User: The target is 5'-nucleotidase from Corynebacterium.

Target sequence: MGVSVLLIDVDGTIVNSYPGIRASFIHALETIGYPIPSEERLRKVPGPQIYDTLIDLGLPPEDAKHGLQAFRKHYRRHGWHNAALFEGWPELLRTLREEGFTLCTATSKNQDLAAQTLEHLGVGDAFDFIGGADVDAGRQGKAAVIDHVLRTLNIDPTQQRALMIGDRSHDTEGAAEFDIPTILVQWGHGEEAEWNAAYDYAGDISTLEEKIHAFFK

Starting minibinder: MSELKEFMFELVEEAYELTGDEELAEAAEEIAEHHSSFTFFNFFDENLDEEAFDYLFNKYSEFLDILGIF

Structure prediction before any mutation:
Amino acid sequence: MGVSVLLIDVDGTIVNSYPGIRASFIHALETIGYPIPSEERLRKVPGPQIYDTLIDLGLPPEDAKHGLQAFRKHYRRHGWHNAALFEGWPELLRTLREEGFTLCTATSKNQDLAAQTLEHLGVGDAFDFIGGADVDAGRQGKAAVIDHVLRTLNIDPTQQRALMIGDRSHDTEGAAEFDIPTILVQWGHGEEAEWNAAYDYAGDISTLEEKIHAFFK
Amino acid sequence: MSELKEFMFELVEEAYELTGDEELAEAAEEIAEHHSSFTFFNFFDENLDEEAFDYLFNKYSEFLDILGIF
């Protein structure tokens, strides 16, 4: 009879970061004088490292480094808040909180930036804890972030039911280190092989809600 | 102390050299000691002119490349 705990990824799960990433990537290319690729190619920019993406577009390493610098600066100043919630999250988060769930994030995004982003989008107050990466604390990668969340909230997953919600295999693998199962959402950046390897998956917010409730029954 | 944290202290020294502003440098040092690099650069963005900010941020970006951090 423990508290129901959700650990929720941010980018690709709660937050559609494509508009901001697109804007900062276009800015980077314009800054270094390179042509803007098609919208179809731009939609594939989120996920992979920006440097690698620039190399794949054919930029020499020095130009890719300058593009990355321009991307980082623009994203930090502007791109981070040019984002939107995926459909249905404000109501789902409200419902789960009213039902007594402990809600926290577990994101590979910098923790301060994640908190700032979620506050900007109006859902910052929905979470009991916003957990994210902190390079200065040596916290990088999904498992390290999940460990941080569990310790901060004094959650023992062997005594309390916990469920990870994410969009990629890294979410599944990171949560598995703590014997926490993962439901992957299909609207993010994942592929069918990743979905099939998770505990479960969901194609829309109402299916996700049903499966969350089924897990905690 | 991480290499990133040591580098942030170097940037505090450079910020002082660029501005001559001891109060700014003391505040930045406090932030470097106790907060993330994200908060540190928010402080610089709010308190330095664009040229000084760009200079320091570009050095930070190059340092991240050396460490293999996105």
């Amino acid at each position: 009879m423990g508290v129901s705990v959700l650990l929720i990824d941010v980018d690709g799960t709660i937050v559609n970061s494509y508009p901001g990433i697109r804007a900062s990537f276009i800015h980077a290319l314009e800054t270094i004088g390179y042509p803007i690729p098609s919208e179809e190619r731009l939609r594939k920019v989120p996920g992979p490292q920006i440097y690698d993406t620039l190399i794949d577009l054919g930029l020499p390493p020095e130009d890719a480094k300058h593009g990355l610098q321009a991307f980082r600066k623009h994203y930090r100043r502007h791109g981070w808040h040019n984002a939107a919630l995926f459909e249905g999250w404000p109501e789902l988060l409200r419902t789960l909180r009213e039902e007594g769930f402990t809600l926290c994030t577990a994101t590979s995004k910098n923790q301060d930036l994640a908190a700032q982003t979620l506050e900007h989008l109006g859902v910052g107050d929905a979470f009991d804890f916003i957990g994210g990466a902190d390079v200065d604390a040596g916290r990088q990668g999904k498992a390290a972030v999940i460990d941080h969340v569990l310790r901060t909230l004094n959650i023992d997953p062997t005594q309390q039911r916990a469920l990870m919600i994410g969009d990629r295999s890294h979410d599944t693998e990171g949560a598995a280190e703590f014997d926490i199962p993962t439901i992957l959402v299909q609207w993010g950046h994942g592929e069918e092989a990743e979905w099939n390897a998770a505990y479960d998956y969901a194609g829309d917010i109402s299916t996700l809600e049903e499966k969350i409730h089924a897990f905690f029954k | 102390m991480s290499e990133l944290k040591e580098f942030m202290f170097e940037l505090v020294e450079e910020a002082y050299e660029l501005t001559g502003d001891e109060e700014l440098a003391e505040a930045a040092e406090e932030i470097a000691e106790h907060h993330s690099s994200f908060t540190f650069f928010n402080f610089f963005d709010e308190n330095l002119d664009e040229e000084a900010f760009d200079y320091l941020f570009n050095k930070y970006s190059e340092f991240l490349d050396i460490l293999g951090i996105f």

Every structure and outcome here is a computed prediction, with no experiment to confirm it.

The first candidate is F57M, in the binder's fourth helix. The starting design has no reliable pose, so Phe57 has no known contacts. Does F57M leave binding unchanged?

Reply: No, predicted binding goes down. The binder still has no dependable placement, so contacts cannot explain why methionine does worse than the aromatic ring. The starting design remains the baseline.

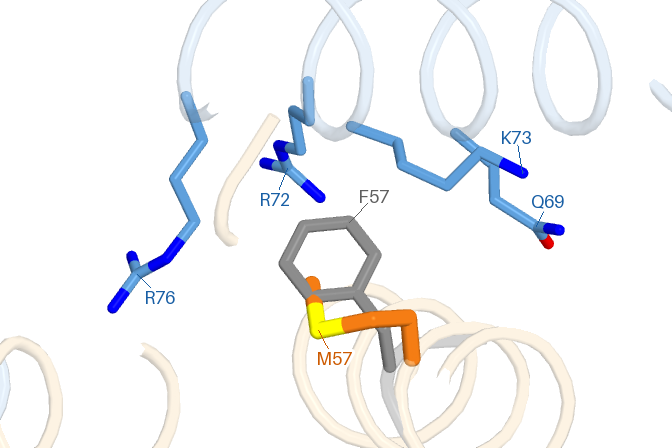
F57M near target Gln69, Arg72, Lys73 and Arg76, with the old side chain gray, the new one orange and target residues blue. Only one of the repeated predictions is pictured each time, with dashes for its possible hydrogen bonds; a bond that most other predictions lack is treated as absent in the text.

User: Binder Phe38 and Asp45 in helix 3 and Phe53 in helix 4 likewise have no assignable partners. Would F38S, D45G and F53R together strengthen the grip?

Reply: No, they weaken the modelled grip, and the pose stays uncertain. Removing two aromatic rings and putting glycine in a helix might destabilize the binder, but no single mutation can be blamed.

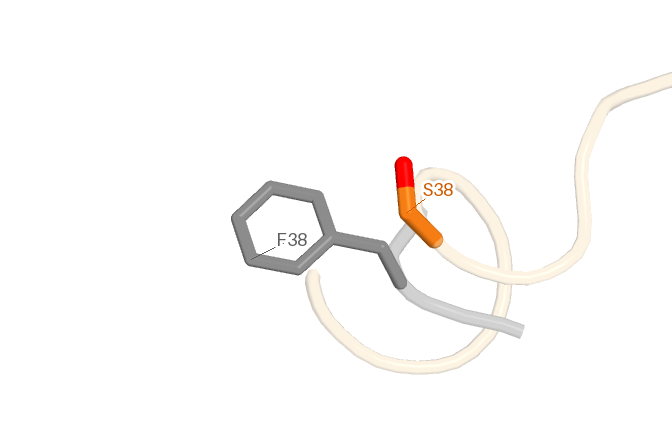
F38S, with the old binder laid onto the new pose and no target residue near enough to draw.

User: Still without contacts to go on, how does F38W with N42T in helix 3, plus D65R in helix 4, look for binding?

Reply: Promising: predicted binding improves, and a defined pose appears. Binder Trp38 lies against target Arg76, Trp80, Asp112 and Leu113, hydrogen-bonds to Gln116 and makes a backbone hydrogen bond with Arg76. Binder Thr42 also hydrogen-bonds to Arg76, while binder Arg65 rests on target Tyr51 and Leu68. Tryptophan's broad ring and polar NH plausibly suit this mixed patch, though the credit belongs to the group. All three enter the baseline.

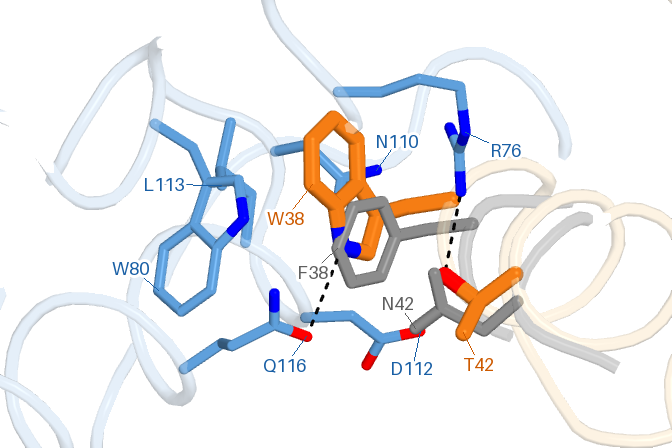
F38W and N42T with target Arg76, Trp80, Asp112, Leu113 and Gln116.

User: Binder Leu4 in helix 1 touches target Val135 and Asp136, loop residue Ser36 hydrogen-bonds to target Asn110 and Asp112, and Phe41 in helix 3 grazes target Arg76. Gain, loss or no change from L4S, S36K and F41Y?

Reply: A large predicted loss, and the binder no longer settles in a clear position. Serine may be too small to replace leucine, and lysine too long to keep serine's hydrogen bonds, but the three effects cannot be separated.

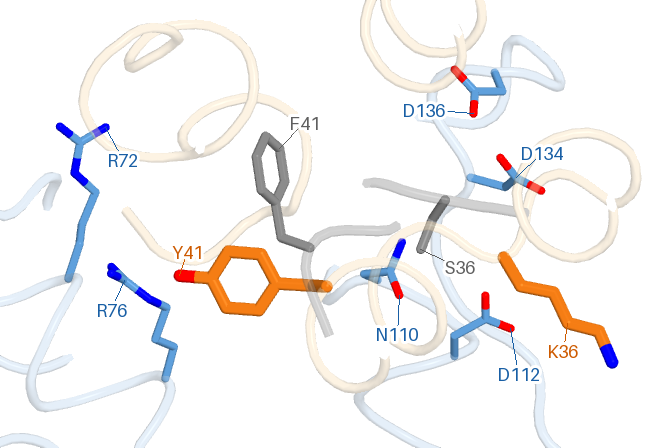
S36K and F41Y with target Arg76, Asn110 and Asp112.

User: Ile69, in the binder's terminal loop, sits against target Val135. Can you tell me whether I69P improves affinity?

Reply: No, computed affinity drops, and the pose becomes unreliable. Proline restricts the backbone and lacks isoleucine's branched side chain, so it probably fits poorly against the valine. The baseline stays.

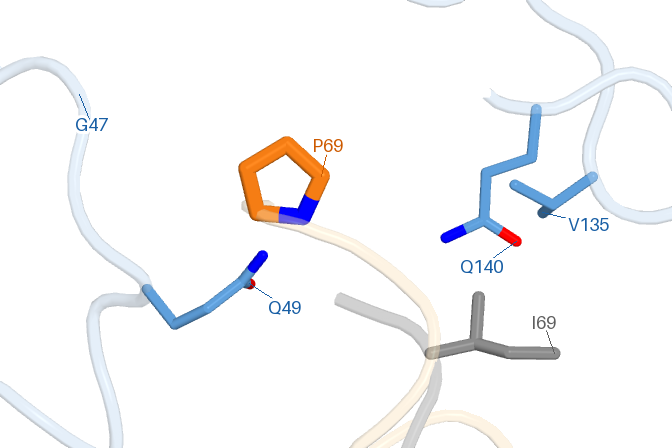
I69P laid onto the earlier design's pose, near target Gln49, Val135 and Gln140.

User: The binder's end residue, Phe70, leans on target Gln49. Does F70I leave binding unchanged?

Reply: No, predicted binding goes up. Ile70 lies against target Leu68 and Arg72 instead, although binder Ser61 loses a backbone hydrogen bond with Arg72. A compact aliphatic group seems to suit the leucine and the hydrocarbon stretch of the arginine. F70I joins the baseline.

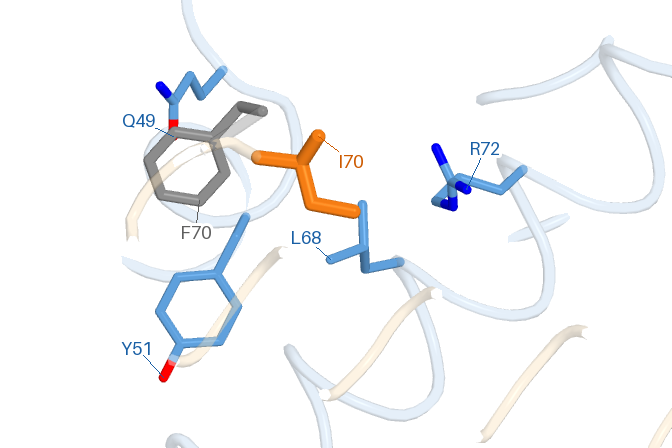
F70I with target Gln49, Tyr51, Leu68 and Arg72.

User: With Ile70 beside it, binder Ile69 still touches target Val135. Would I69P strengthen the grip in this setting?

Reply: No, it greatly weakens the expected grip, again leaving no trustworthy pose. Proline does poorly with either neighbour, which suggests that this position needs isoleucine's shape or a less constrained backbone. Ile69 stays.

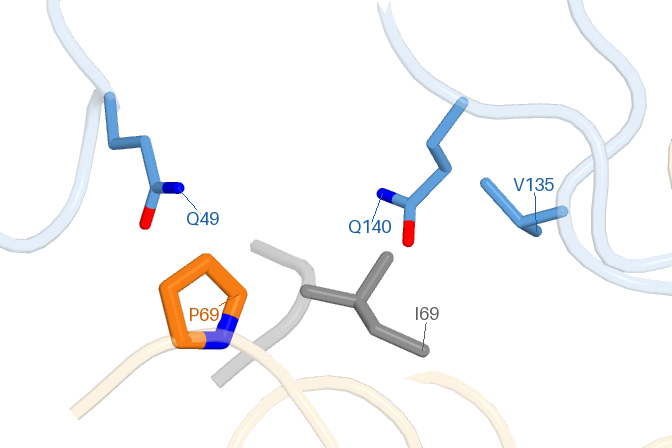
I69P overlaid on the earlier design's pose, with target Gln49, Val135 and Gln140.

User: Gly68, in the same binder loop, only brushes target Gln49. How does G68M look for binding?

Reply: Poor; modelled binding deteriorates. Met68 finds no lasting partner, binder Ser61 stops resting against target Arg72, and binder Ile70 leaves target Leu68. Glycine's flexibility may be what lets the tail lie properly, and the baseline keeps it.

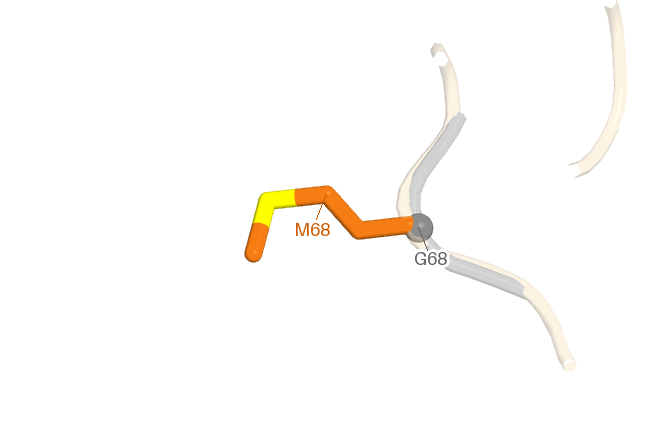
G68M, with no target residue close enough to show.

User: Binder Ser61, in helix 4, touches target Arg72 and hydrogen-bonds to it. Gain, loss or no change from S61N?

Reply: A large predicted gain. Asn61 makes the same kinds of contact with Arg72. Target Lys65 now touches binder Arg65 in place of binder Glu62, bringing two positive charges close. These contacts do not readily explain so large a gain, though the longer amide may meet Arg72 at a better angle. S61N goes into the baseline.

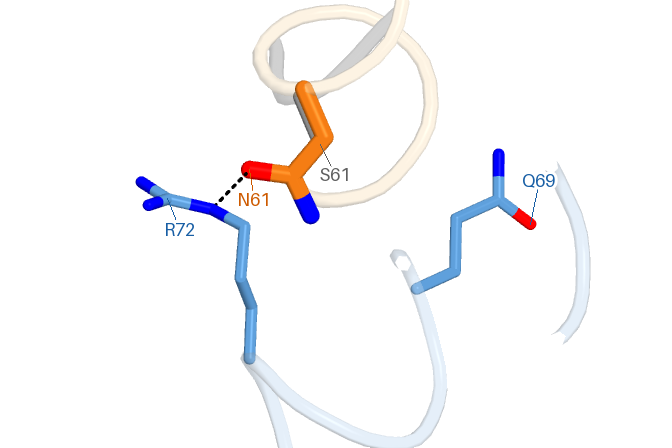
S61N with target Gln69 and Arg72.

User: Binder Phe41 makes only glancing contact with target Arg76. Does F41M alone improve affinity?

Reply: No, computed affinity drops sharply. Met41 skims Arg76 just as lightly, but binder Met8 leaves target Asp136, and binder Ser36 loses its hydrogen bond to target Asn110 and its backbone bond with Asp112. A new salt bridge from binder Glu62 to target Lys65 does not compensate. The ring may brace the binder so that other residues line up. Phe41 is retained.

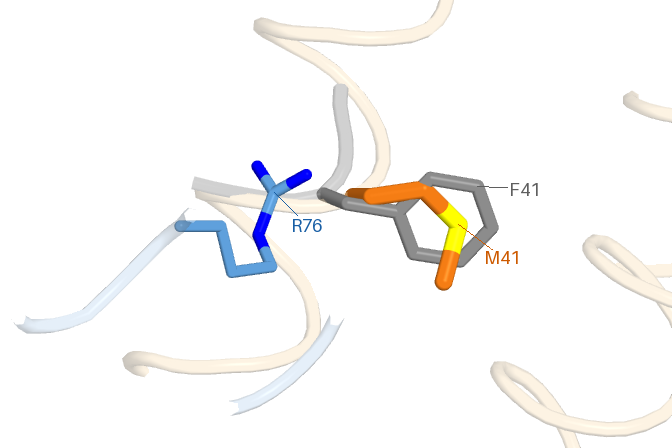
F41M beside target Arg76.

User: Binder Asp45, in helix 3, forms a salt bridge with target Arg77. Does D45Q leave binding unchanged?

Reply: No, predicted binding goes far down. Gln45 hydrogen-bonds to target Arg76 and touches both Arg76 and Arg77. Binder Phe53 and Asp54 pick up contacts with target Arg76 and Lys73 respectively, while binder Gly68 loses its backbone hydrogen bond with target Gln49. Neutral contacts apparently cannot replace a negative charge on this basic surface, so Asp45 stays.

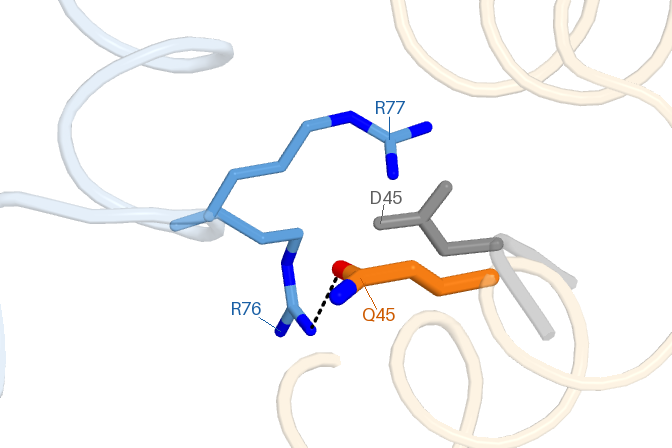
D45Q with target Arg76 and Arg77.

User: Binder Ile70 rests on target Leu68 and Arg72. Would going back with I70F strengthen the grip now?

Reply: No, the modelled grip is much weaker. Phe70 touches target Tyr51 and Leu68 but not Arg72. Binder Arg65 loses Leu68, and binder Gly68 loses its backbone bond with target Gln49. Target Lys65 trades its closeness to binder Arg65 for a salt bridge with binder Glu62, yet that is not enough. The bulkier ring probably displaces its neighbours, and the baseline keeps isoleucine.

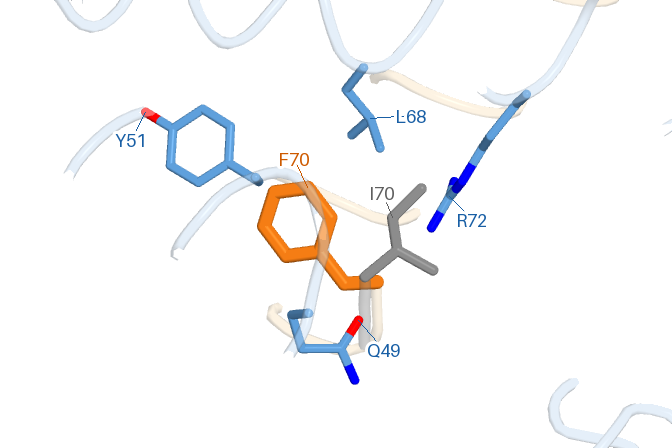
I70F with target Gln49, Tyr51, Leu68 and Arg72.

User: Binder Glu50, in helix 4, makes salt bridges with target Lys73 and Arg77. How does E50N look for binding?

Reply: Poor; expected binding declines. Asn50 offers only a hydrogen bond to Arg77, although binder Asp54 gains contact with Lys73. As at position 45, losing a charge opposite this basic helix is the likely cost. Glu50 remains.

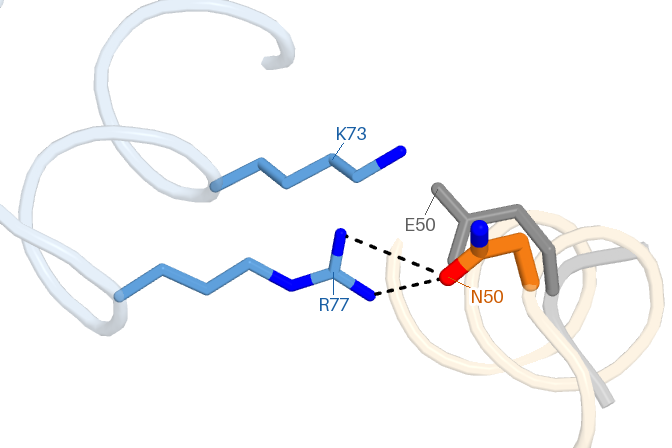
E50N with target Lys73 and Arg77.

User: Binder Trp38 engages target Arg76, Trp80, Asp112, Leu113 and Gln116, Thr42 bonds to target Arg76, and Arg65 touches target Tyr51, Lys65 and Leu68. Gain, loss or no change from reverting them with W38F, T42N and R65D?

Reply: A large predicted loss, with no credible pose left. Asn61 and Ile70 evidently cannot hold the binder in place without this trio, although the candidate does not show which member matters most. The baseline stands.

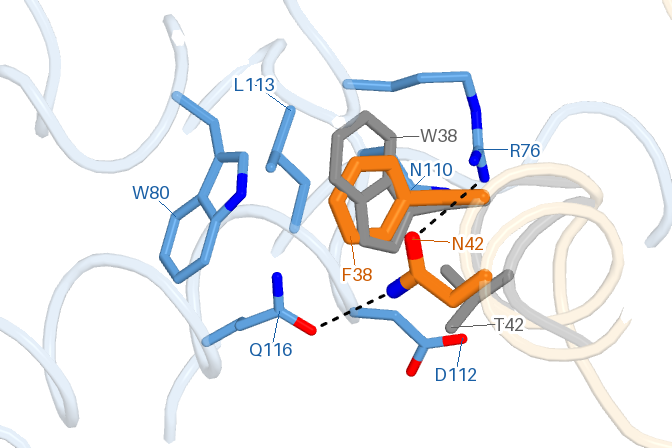
W38F and T42N with target Arg76, Trp80, Asp112, Leu113 and Gln116.

User: Binder Ser36 hydrogen-bonds to target Asn110 and Asp112, Phe41 skims target Arg76, and Arg65 lies on target Tyr51, Lys65 and Leu68. Can you tell me whether S36T, F41M and R65D together improve affinity?

Reply: No, computed affinity falls steeply. Thr36 keeps the hydrogen bonds and adds close contact with target Asp112 and Asp134, Met41 still grazes Arg76, and Asp65 swaps the old contacts for a salt bridge with target Arg72. In binder helix 1, Lys5 gains a salt bridge with target Asp136, but Ser2 and Met8 lose contacts with that residue, and Leu4 leaves target Val135. F41M is very costly alone and could account for much of this. The candidate is dropped.

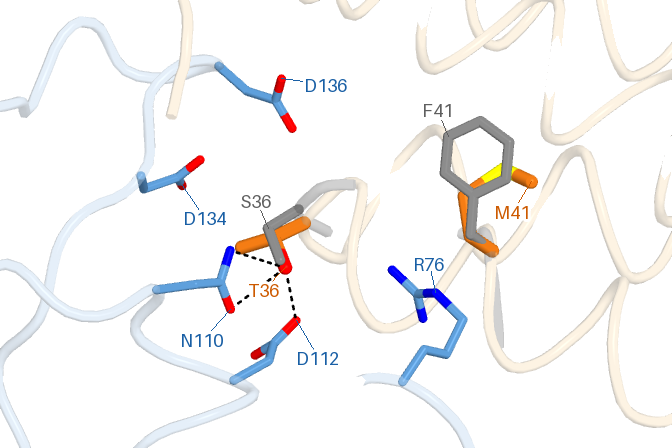
S36T and F41M with target Arg76, Asn110, Asp112, Asp134 and Asp136.

User: Binder Ser36 thus keeps its hydrogen bonds to target Asn110 and Asp112, including a backbone bond with the latter. Does S36T by itself leave binding unchanged?

Reply: No, predicted binding goes up. Thr36 preserves those bonds and nestles against target Asp112 and Asp134, while binder Ser37 loses a backbone hydrogen bond with target Asp136. Threonine keeps the hydroxyl, and its extra methyl probably fills spare room. That points to F41M, R65D or both as the trouble in the previous candidate. S36T joins the baseline.

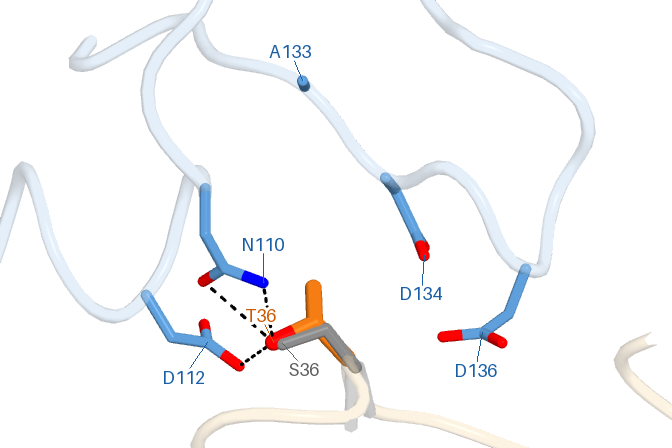
S36T with target Asn110, Asp112, Ala133, Asp134 and Asp136.

User: Which design comes out best overall?

Reply: The one carrying S36T, F38W, N42T, S61N, D65R and F70I. It has a confidently modelled interface and is predicted to bind far better than the start.

Its sequence: MSELKEFMFELVEEAYELTGDEELAEAAEEIAEHHTSWTFFTFFDENLDEEAFDYLFNKYNEFLRILGII

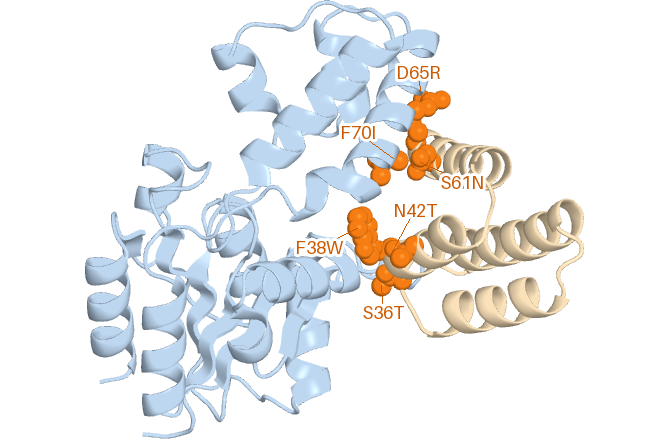
The whole final complex, with the target pale blue, the binder pale orange and side chains that differ from the start as orange spheres.

User: What does this target want from a binder?

Reply: The predictions favor acidic side chains at binder positions 45 and 50, facing the target's basic Lys73 and Arg77 patch, with binder Asp54 adding a salt bridge. Along that same target helix, they favor asparagine at binder position 61 against Arg72, and phenylalanine at 57 across Arg72, Lys73 and Arg76. Binder Trp38, Thr42 and Arg65 are favored as a set, supplying a large ring by target Trp80, a hydrogen bond to Arg76 and a long side chain over Tyr51 and Leu68.

Binder position 36 does best with threonine's hydroxyl and methyl beside target Asn110 and Asp112. In the tail, the predictions prefer flexible Gly68 followed by isoleucines that reach target Val135, Leu68 and Arg72.

They disfavor neutralizing binder positions 45 or 50, proline at 69, methionine at 68 and phenylalanine at 70. They also disfavor replacing binder Phe41 with methionine, even though that ring hardly meets the target.